Researcher: A methionine on one of the target's helices sits among a phenylalanine, a tyrosine and an isoleucine from our 72-residue minibinder. The target is an ester cyclase from unclassified Anaerolineae.

Target sequence: MSVREIAESFTKAMNSGDWEKVESFLSEDFKFMGPVPEPMSGKQWVRLSKSMLRAFPDIQYHFRIDSIEGDVVRTTTRLTGTHTGGLDLTAMGLGVIPATGISFSNPEEEGEAVVKGDKVVSLHVKSVEGSGLMGILQKIGVEVPVK

Starting binder: EVLEKIKAALGGEFEVTEKLSENIYVGKATLPEESDEPVEVNAARFLEDSGTEYLLVTNKETGKFRIYKVEN

Modeller: That is the target's M134. Nothing here is measured in a lab: every structure and every effect on binding is a computed prediction. Each variant mutates the working design, the best binder so far.

Researcher: The binder's Y54, on strand 4, rests against that methionine. Does Y54W leave binding unchanged?

Modeller: No, predicted binding goes up, and Y54W enters the working design. Tryptophan keeps M134 and also reaches target E129 and Q138, so its larger ring probably covers this patch more fully.

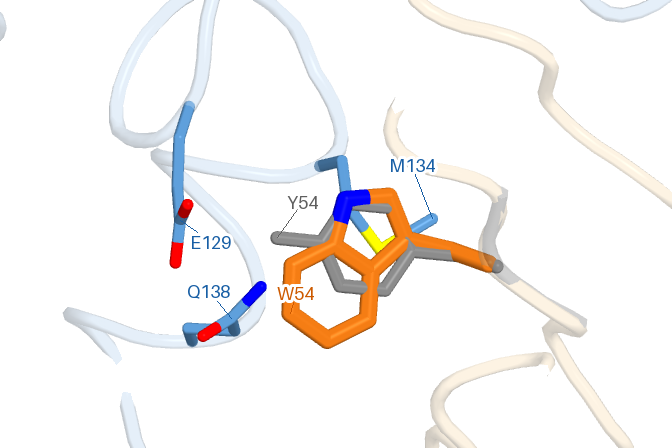
Y54W beside target E129, M134 and Q138, with the old side chain gray, the new one orange and target residues blue. The close-ups each come from a single predicted structure, whose polar contacts are dashed; a bond that most other predictions lack is treated as absent in the text.

Researcher: On strand 3, N42 hydrogen-bonds to the target's G93 backbone, and F46 nestles among target P35, V36, P37, L133 and M134. Could N42H+F46A cost the binder some grip?

Modeller: Yes, the predicted grip loosens greatly, and no reliable bound structure emerges. Removing the ring likely leaves a hydrophobic hollow unfilled, though N42H may share the blame.

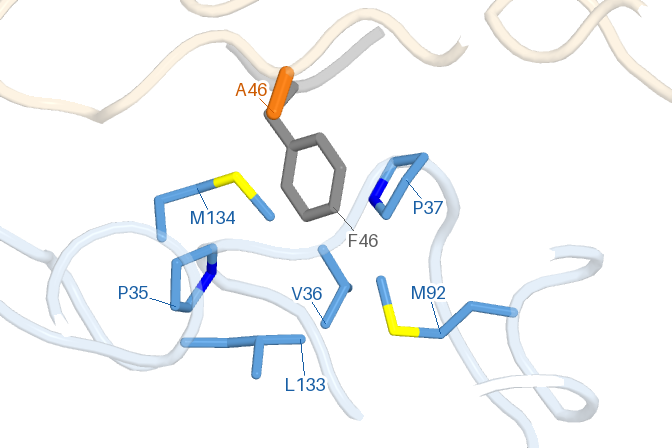
F46A with target P35, V36, P37, L133 and M134.

Researcher: Binder loop residue N23 hydrogen-bonds with target P37 and E38. I67, on strand 5, touches target M134, L137, V142 and V144 and pairs backbones with E143. Would you expect N23L+I67F to help engagement?

Modeller: No, it should hinder engagement severely, and the binder cannot be placed with confidence. Leucine lacks asparagine's hydrogen-bonding amide, and phenylalanine may crowd the isoleucine's niche. Either could be responsible.

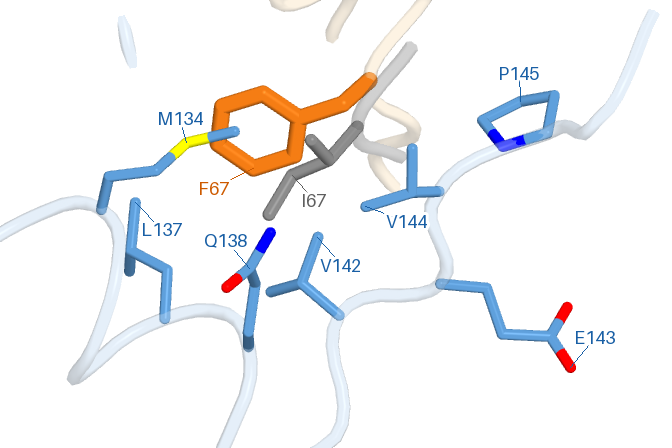
I67F with target M134, L137, V142, E143 and V144.

Researcher: Strand 4's L56 lies against target L94 and L137, while N23 bonds to the target's P37 backbone. Does N23K+L56Q make the binder stickier?

Modeller: No, it is predicted to be far less sticky, with no dependable arrangement on the target. Glutamine would put a polar group between leucines, and lysine may lose the P37 bond, but their effects cannot be separated.

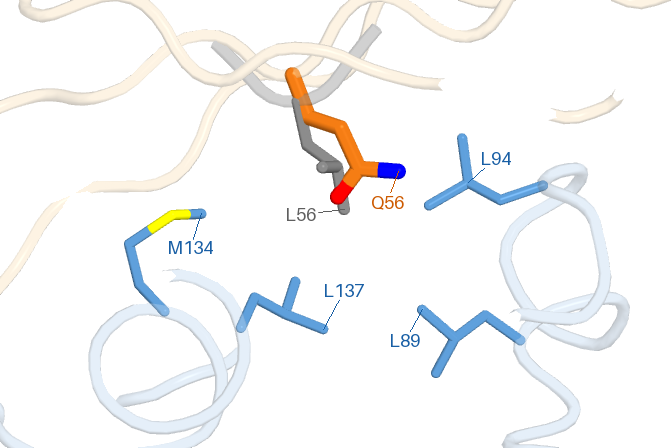
L56Q, overlaid on the earlier design's pose, with target L89, L94, M134 and L137.

Researcher: In the binder's loops, L31 has no lasting target contact, and S50 pairs backbones with target S127. Tell me plainly whether L31F+S50D helps or harms binding.

Modeller: Neither, really, in the prediction, so the pair is not kept. F31 stays off the target, while D50 keeps the pairing, touches target V128 and bonds to the E129 backbone. Extra contacts need not bring a gain.

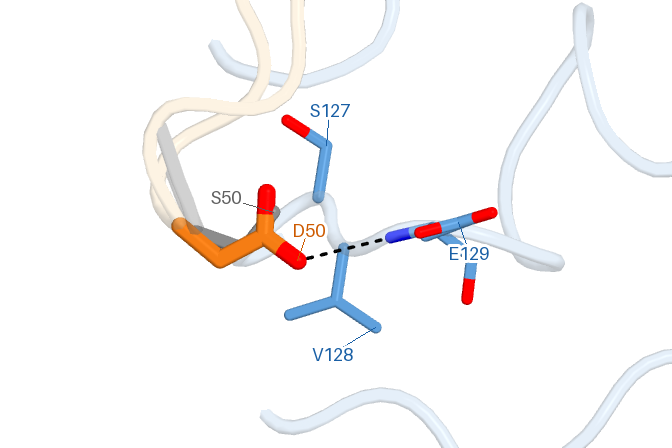
S50D with target S127, V128 and E129.

Researcher: Next door, the binder's D49 hydrogen-bonds to target H124 and S127 and leans on K126. If D49Q were the only difference, would binding remain the same?

Modeller: No, it is predicted to decrease. Glutamine retains K126 and the backbone pairing with S127, but loses the H124 bond and the other S127 bonds. The short, charged aspartate seems to fit this polar cluster better.

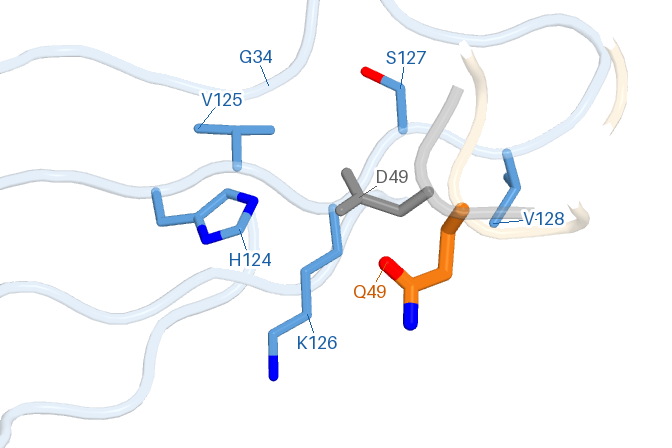
D49Q with target H124, K126 and S127.

Researcher: The binder's W54 covers target E129, M134 and Q138, and its L56 meets target L94 and L137. Does W54M+L56I leave binding unchanged?

Modeller: No, computed binding falls sharply. M54 keeps only M134, I56 adds M134 to its leucine contacts, and binder D49 loses bonds to target S127. Losing the broad ring is a plausible cause, though isoleucine's branching may also matter.

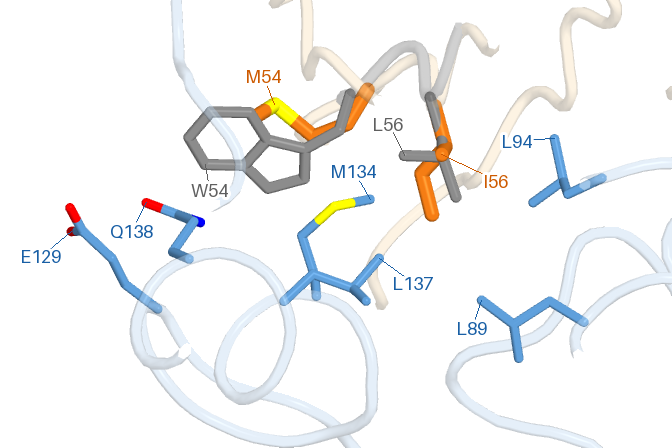
W54M+L56I with target L94, E129, M134, L137 and Q138.

Researcher: Binder loop residue E33 touches target P145, and strand 5's F65 sits among target L89, L94, G95, I97 and V142. Could E33W+F65Y cost some grip?

Modeller: Yes, the modelled grip loosens. W33 makes no persistent contact, and Y65 keeps I97 but shifts to bond with the backbone of target L137 and G141. The hydroxyl may draw the ring from its hydrophobic seat, although E33W could contribute.

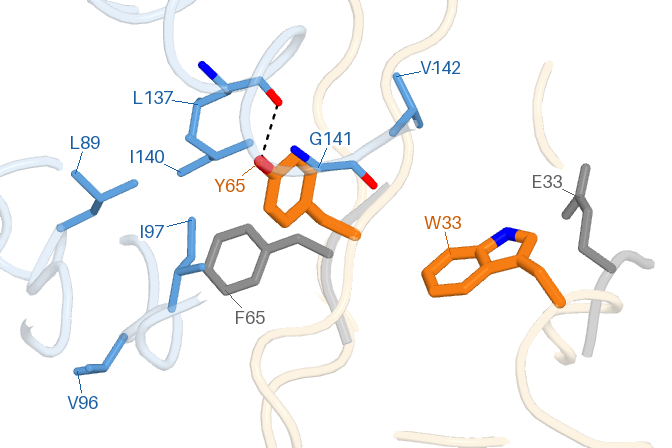
E33W+F65Y with target L89, I97, L137 and G141.

Researcher: V26, on strand 2, has no stable target contact, and L47, on strand 3, only grazes target G34 and S127. Would you expect V26A+L47I to help engagement?

Modeller: Yes, it should help, and both join the working design. Neither new residue holds the target. Binder R66 gains packing against target E143, but the contacts do not really explain the improvement.

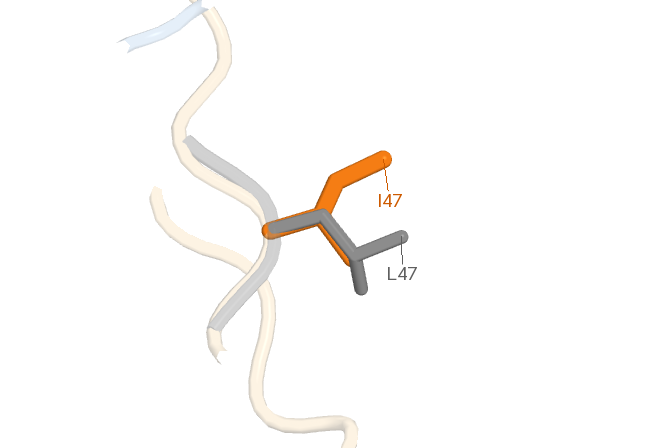
L47I, with no target residue near enough to draw.

Researcher: The binder's T30 is in a loop off the interface, and strand 3's R45 just brushes target P37. Does T30I+R45F make it stickier?

Modeller: No, much less sticky by prediction. Neither position gains a contact, while binder E48, W54 and R66 lose contacts with target E129, Q138 and P145, respectively. The effect may be indirect, and its cause is unclear.

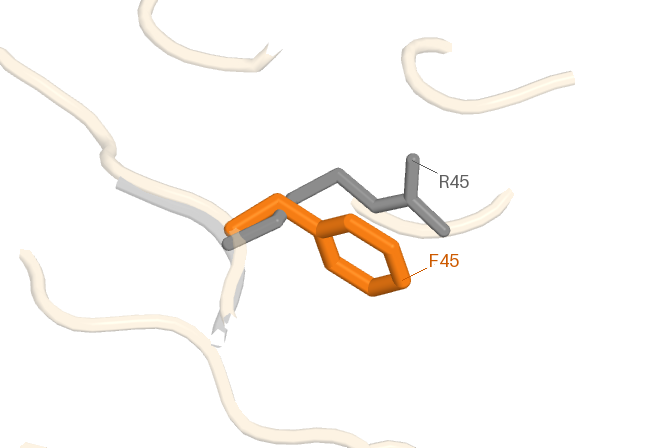
R45F, with no target residue close enough to show.

Researcher: Binder loop residue E22 scarcely reaches target E38. Tell me plainly whether E22T helps or harms.

Modeller: Neither, really: predicted binding is about level, and the working design stays. T22 bonds to E38 through its backbone, so the side chain probably matters little.

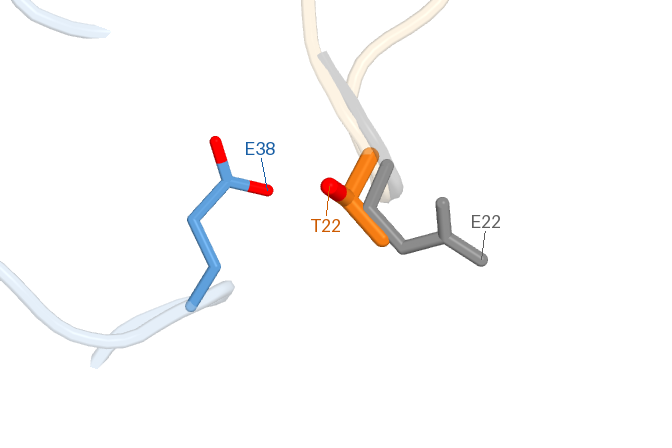
E22T with target E38.

Researcher: The binder's N23 bonds with target P37 and E38, and its E33 rests on target P145. If N23L+E33K were the only difference, would binding remain the same?

Modeller: No, it is expected to drop steeply, leaving no trustworthy complex. Every variant replacing N23 has fared this way, which suggests that its bond to P37 matters, but each carries a second mutation.

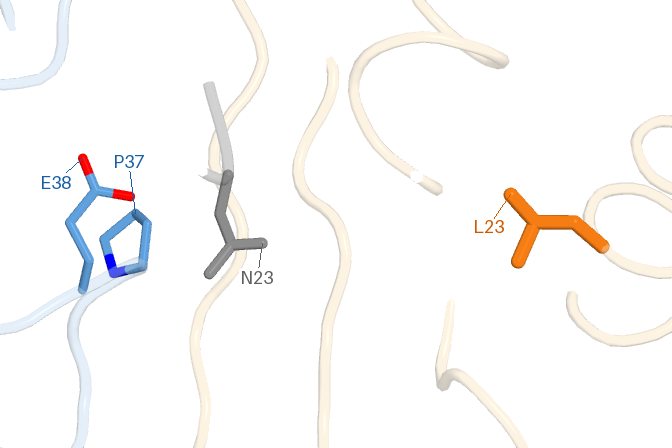
N23L, overlaid on the earlier design's pose, with target P37 and E38.

Researcher: On strand 3, E48 touches target S127 and bonds to the E129 backbone. Does E48D leave binding unchanged?

Modeller: No, predicted binding goes down. Aspartate still touches S127 but loses the E129 bond. The charge is the same, so shorter reach is the likely problem.

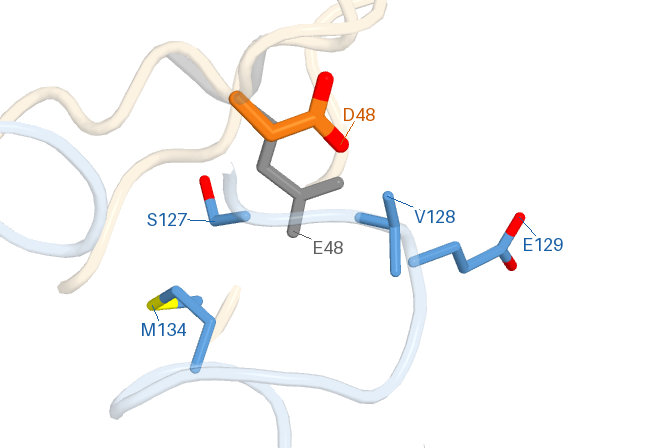
E48D with target S127, V128, E129 and M134.

Researcher: Strand 2's I24 lies against target P37 and M92, while binder loop residue E71 has no regular partner on the target. Could I24Y+E71L cost some grip?

Modeller: Yes, a great deal in the prediction, and the binder's placement becomes uncertain. Tyrosine may be too bulky for that spot, though E71L cannot be cleared.

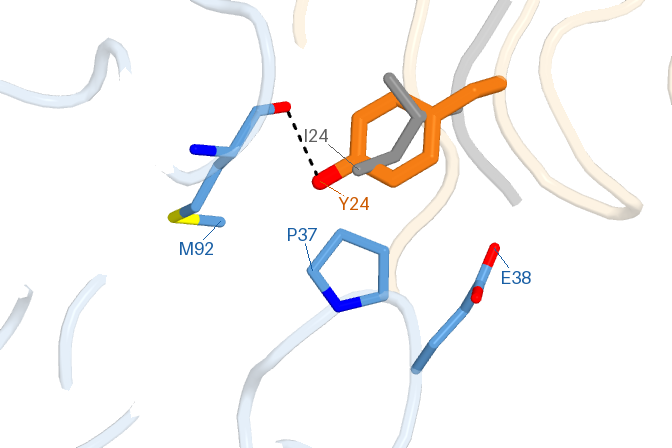
I24Y with target P37, E38 and M92.

Researcher: The binder's S50 now only skims target S127 and E129, and strand 4's T58 hardly meets target L94 and G95. Would you expect S50D+T58E to help engagement?

Modeller: Yes, it should help, and both are carried forward. D50 pairs backbones with S127, touches target V128 and bonds to the E129 backbone, while E58 bonds to the G95 backbone. S50D brought no gain alongside L31F, which hints at a role for E58's reach, but neither mutation is tested alone.

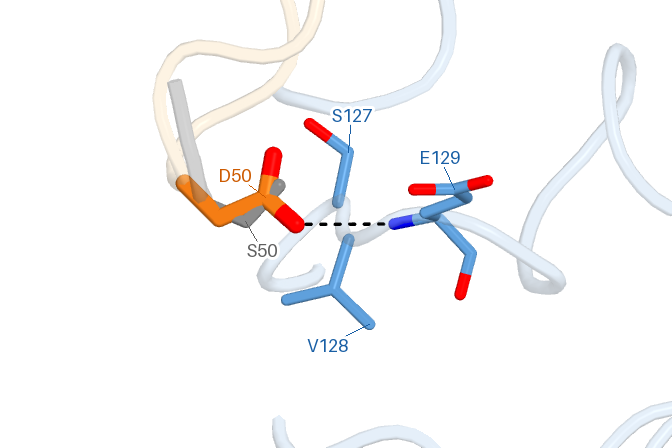
S50D with target S127, V128 and E129.

Researcher: With E58 bonded to the target's G95 backbone, does E58Y make the binder stickier?

Modeller: No, about equally sticky as modelled, so E58 stays. Tyrosine lies against target L94 and G95, and that packing may make up for the lost hydrogen bond.

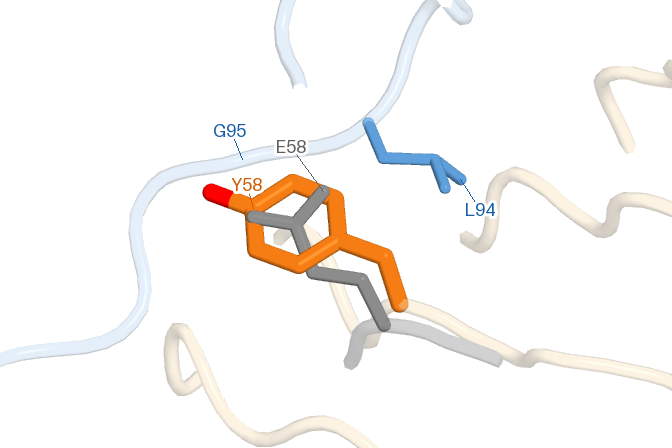
E58Y with target L94 and G95.

Researcher: The binder's E22 grazes target E38, and its E48 now touches and hydrogen-bonds to target S127. Tell me plainly whether E22D+E48M helps or harms.

Modeller: Neither, really, by prediction, and the pair is not adopted. D22 still only grazes E38, and M48 touches S127 without the bond. Taken with E48D, this suggests that length matters more than charge at position 48.

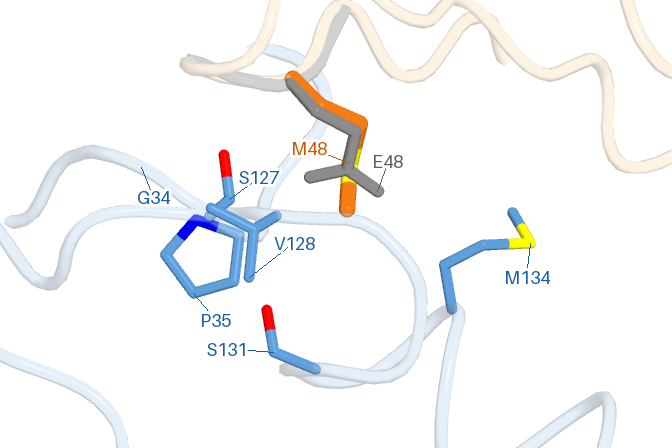
E48M with target G34, P35, S127 and M134.

Researcher: Which design comes out best overall?

Modeller: The one carrying V26A+L47I+S50D+Y54W+T58E. It is predicted to bind far better than the start, with a confidently modelled interface.

Its sequence: EVLEKIKAALGGEFEVTEKLSENIYAGKATLPEESDEPVEVNAARFIEDDGTEWLLVENKETGKFRIYKVEN

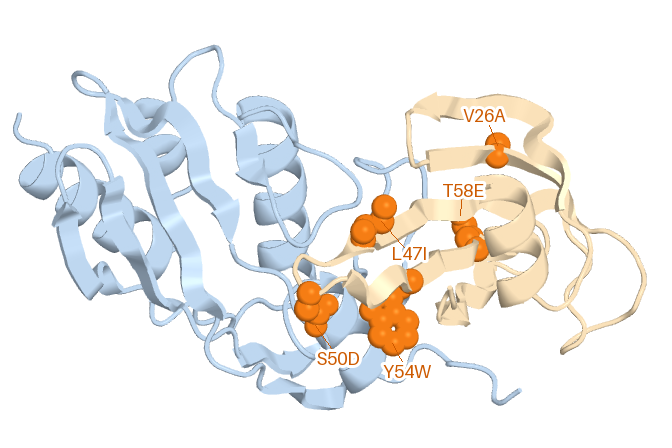
The final complex, with the target pale blue, the binder pale orange and side chains that differ from the start as orange spheres.

Researcher: What does this target want from a binder?

Modeller: The predictions favor a hydrophobic sheet face. Binder F46, W54 and I67 surround target M134, L56 and F65 meet target L94, and I24 covers target P37 and M92. Tryptophan at 54 has the cleanest support, since evidence for the others comes from paired mutations.

Around that face, they favor short polar side chains: aspartate at binder position 49 for target H124 and S127, and probably asparagine at 23 for the target's P37 backbone. Binder positions 48 and 58 seem to need reach, with glutamate or methionine serving at 48 and glutamate or tyrosine at 58. D50 is favored together with E58, as A26 is with I47.

They argue against shrinking binder F46, E48 or W54, lengthening D49 to glutamine, replacing N23, enlarging I24 or I67, and adding polar groups at 56 or 65. Residues that hardly meet the target also deserve care, because mutating them can move predicted binding either way.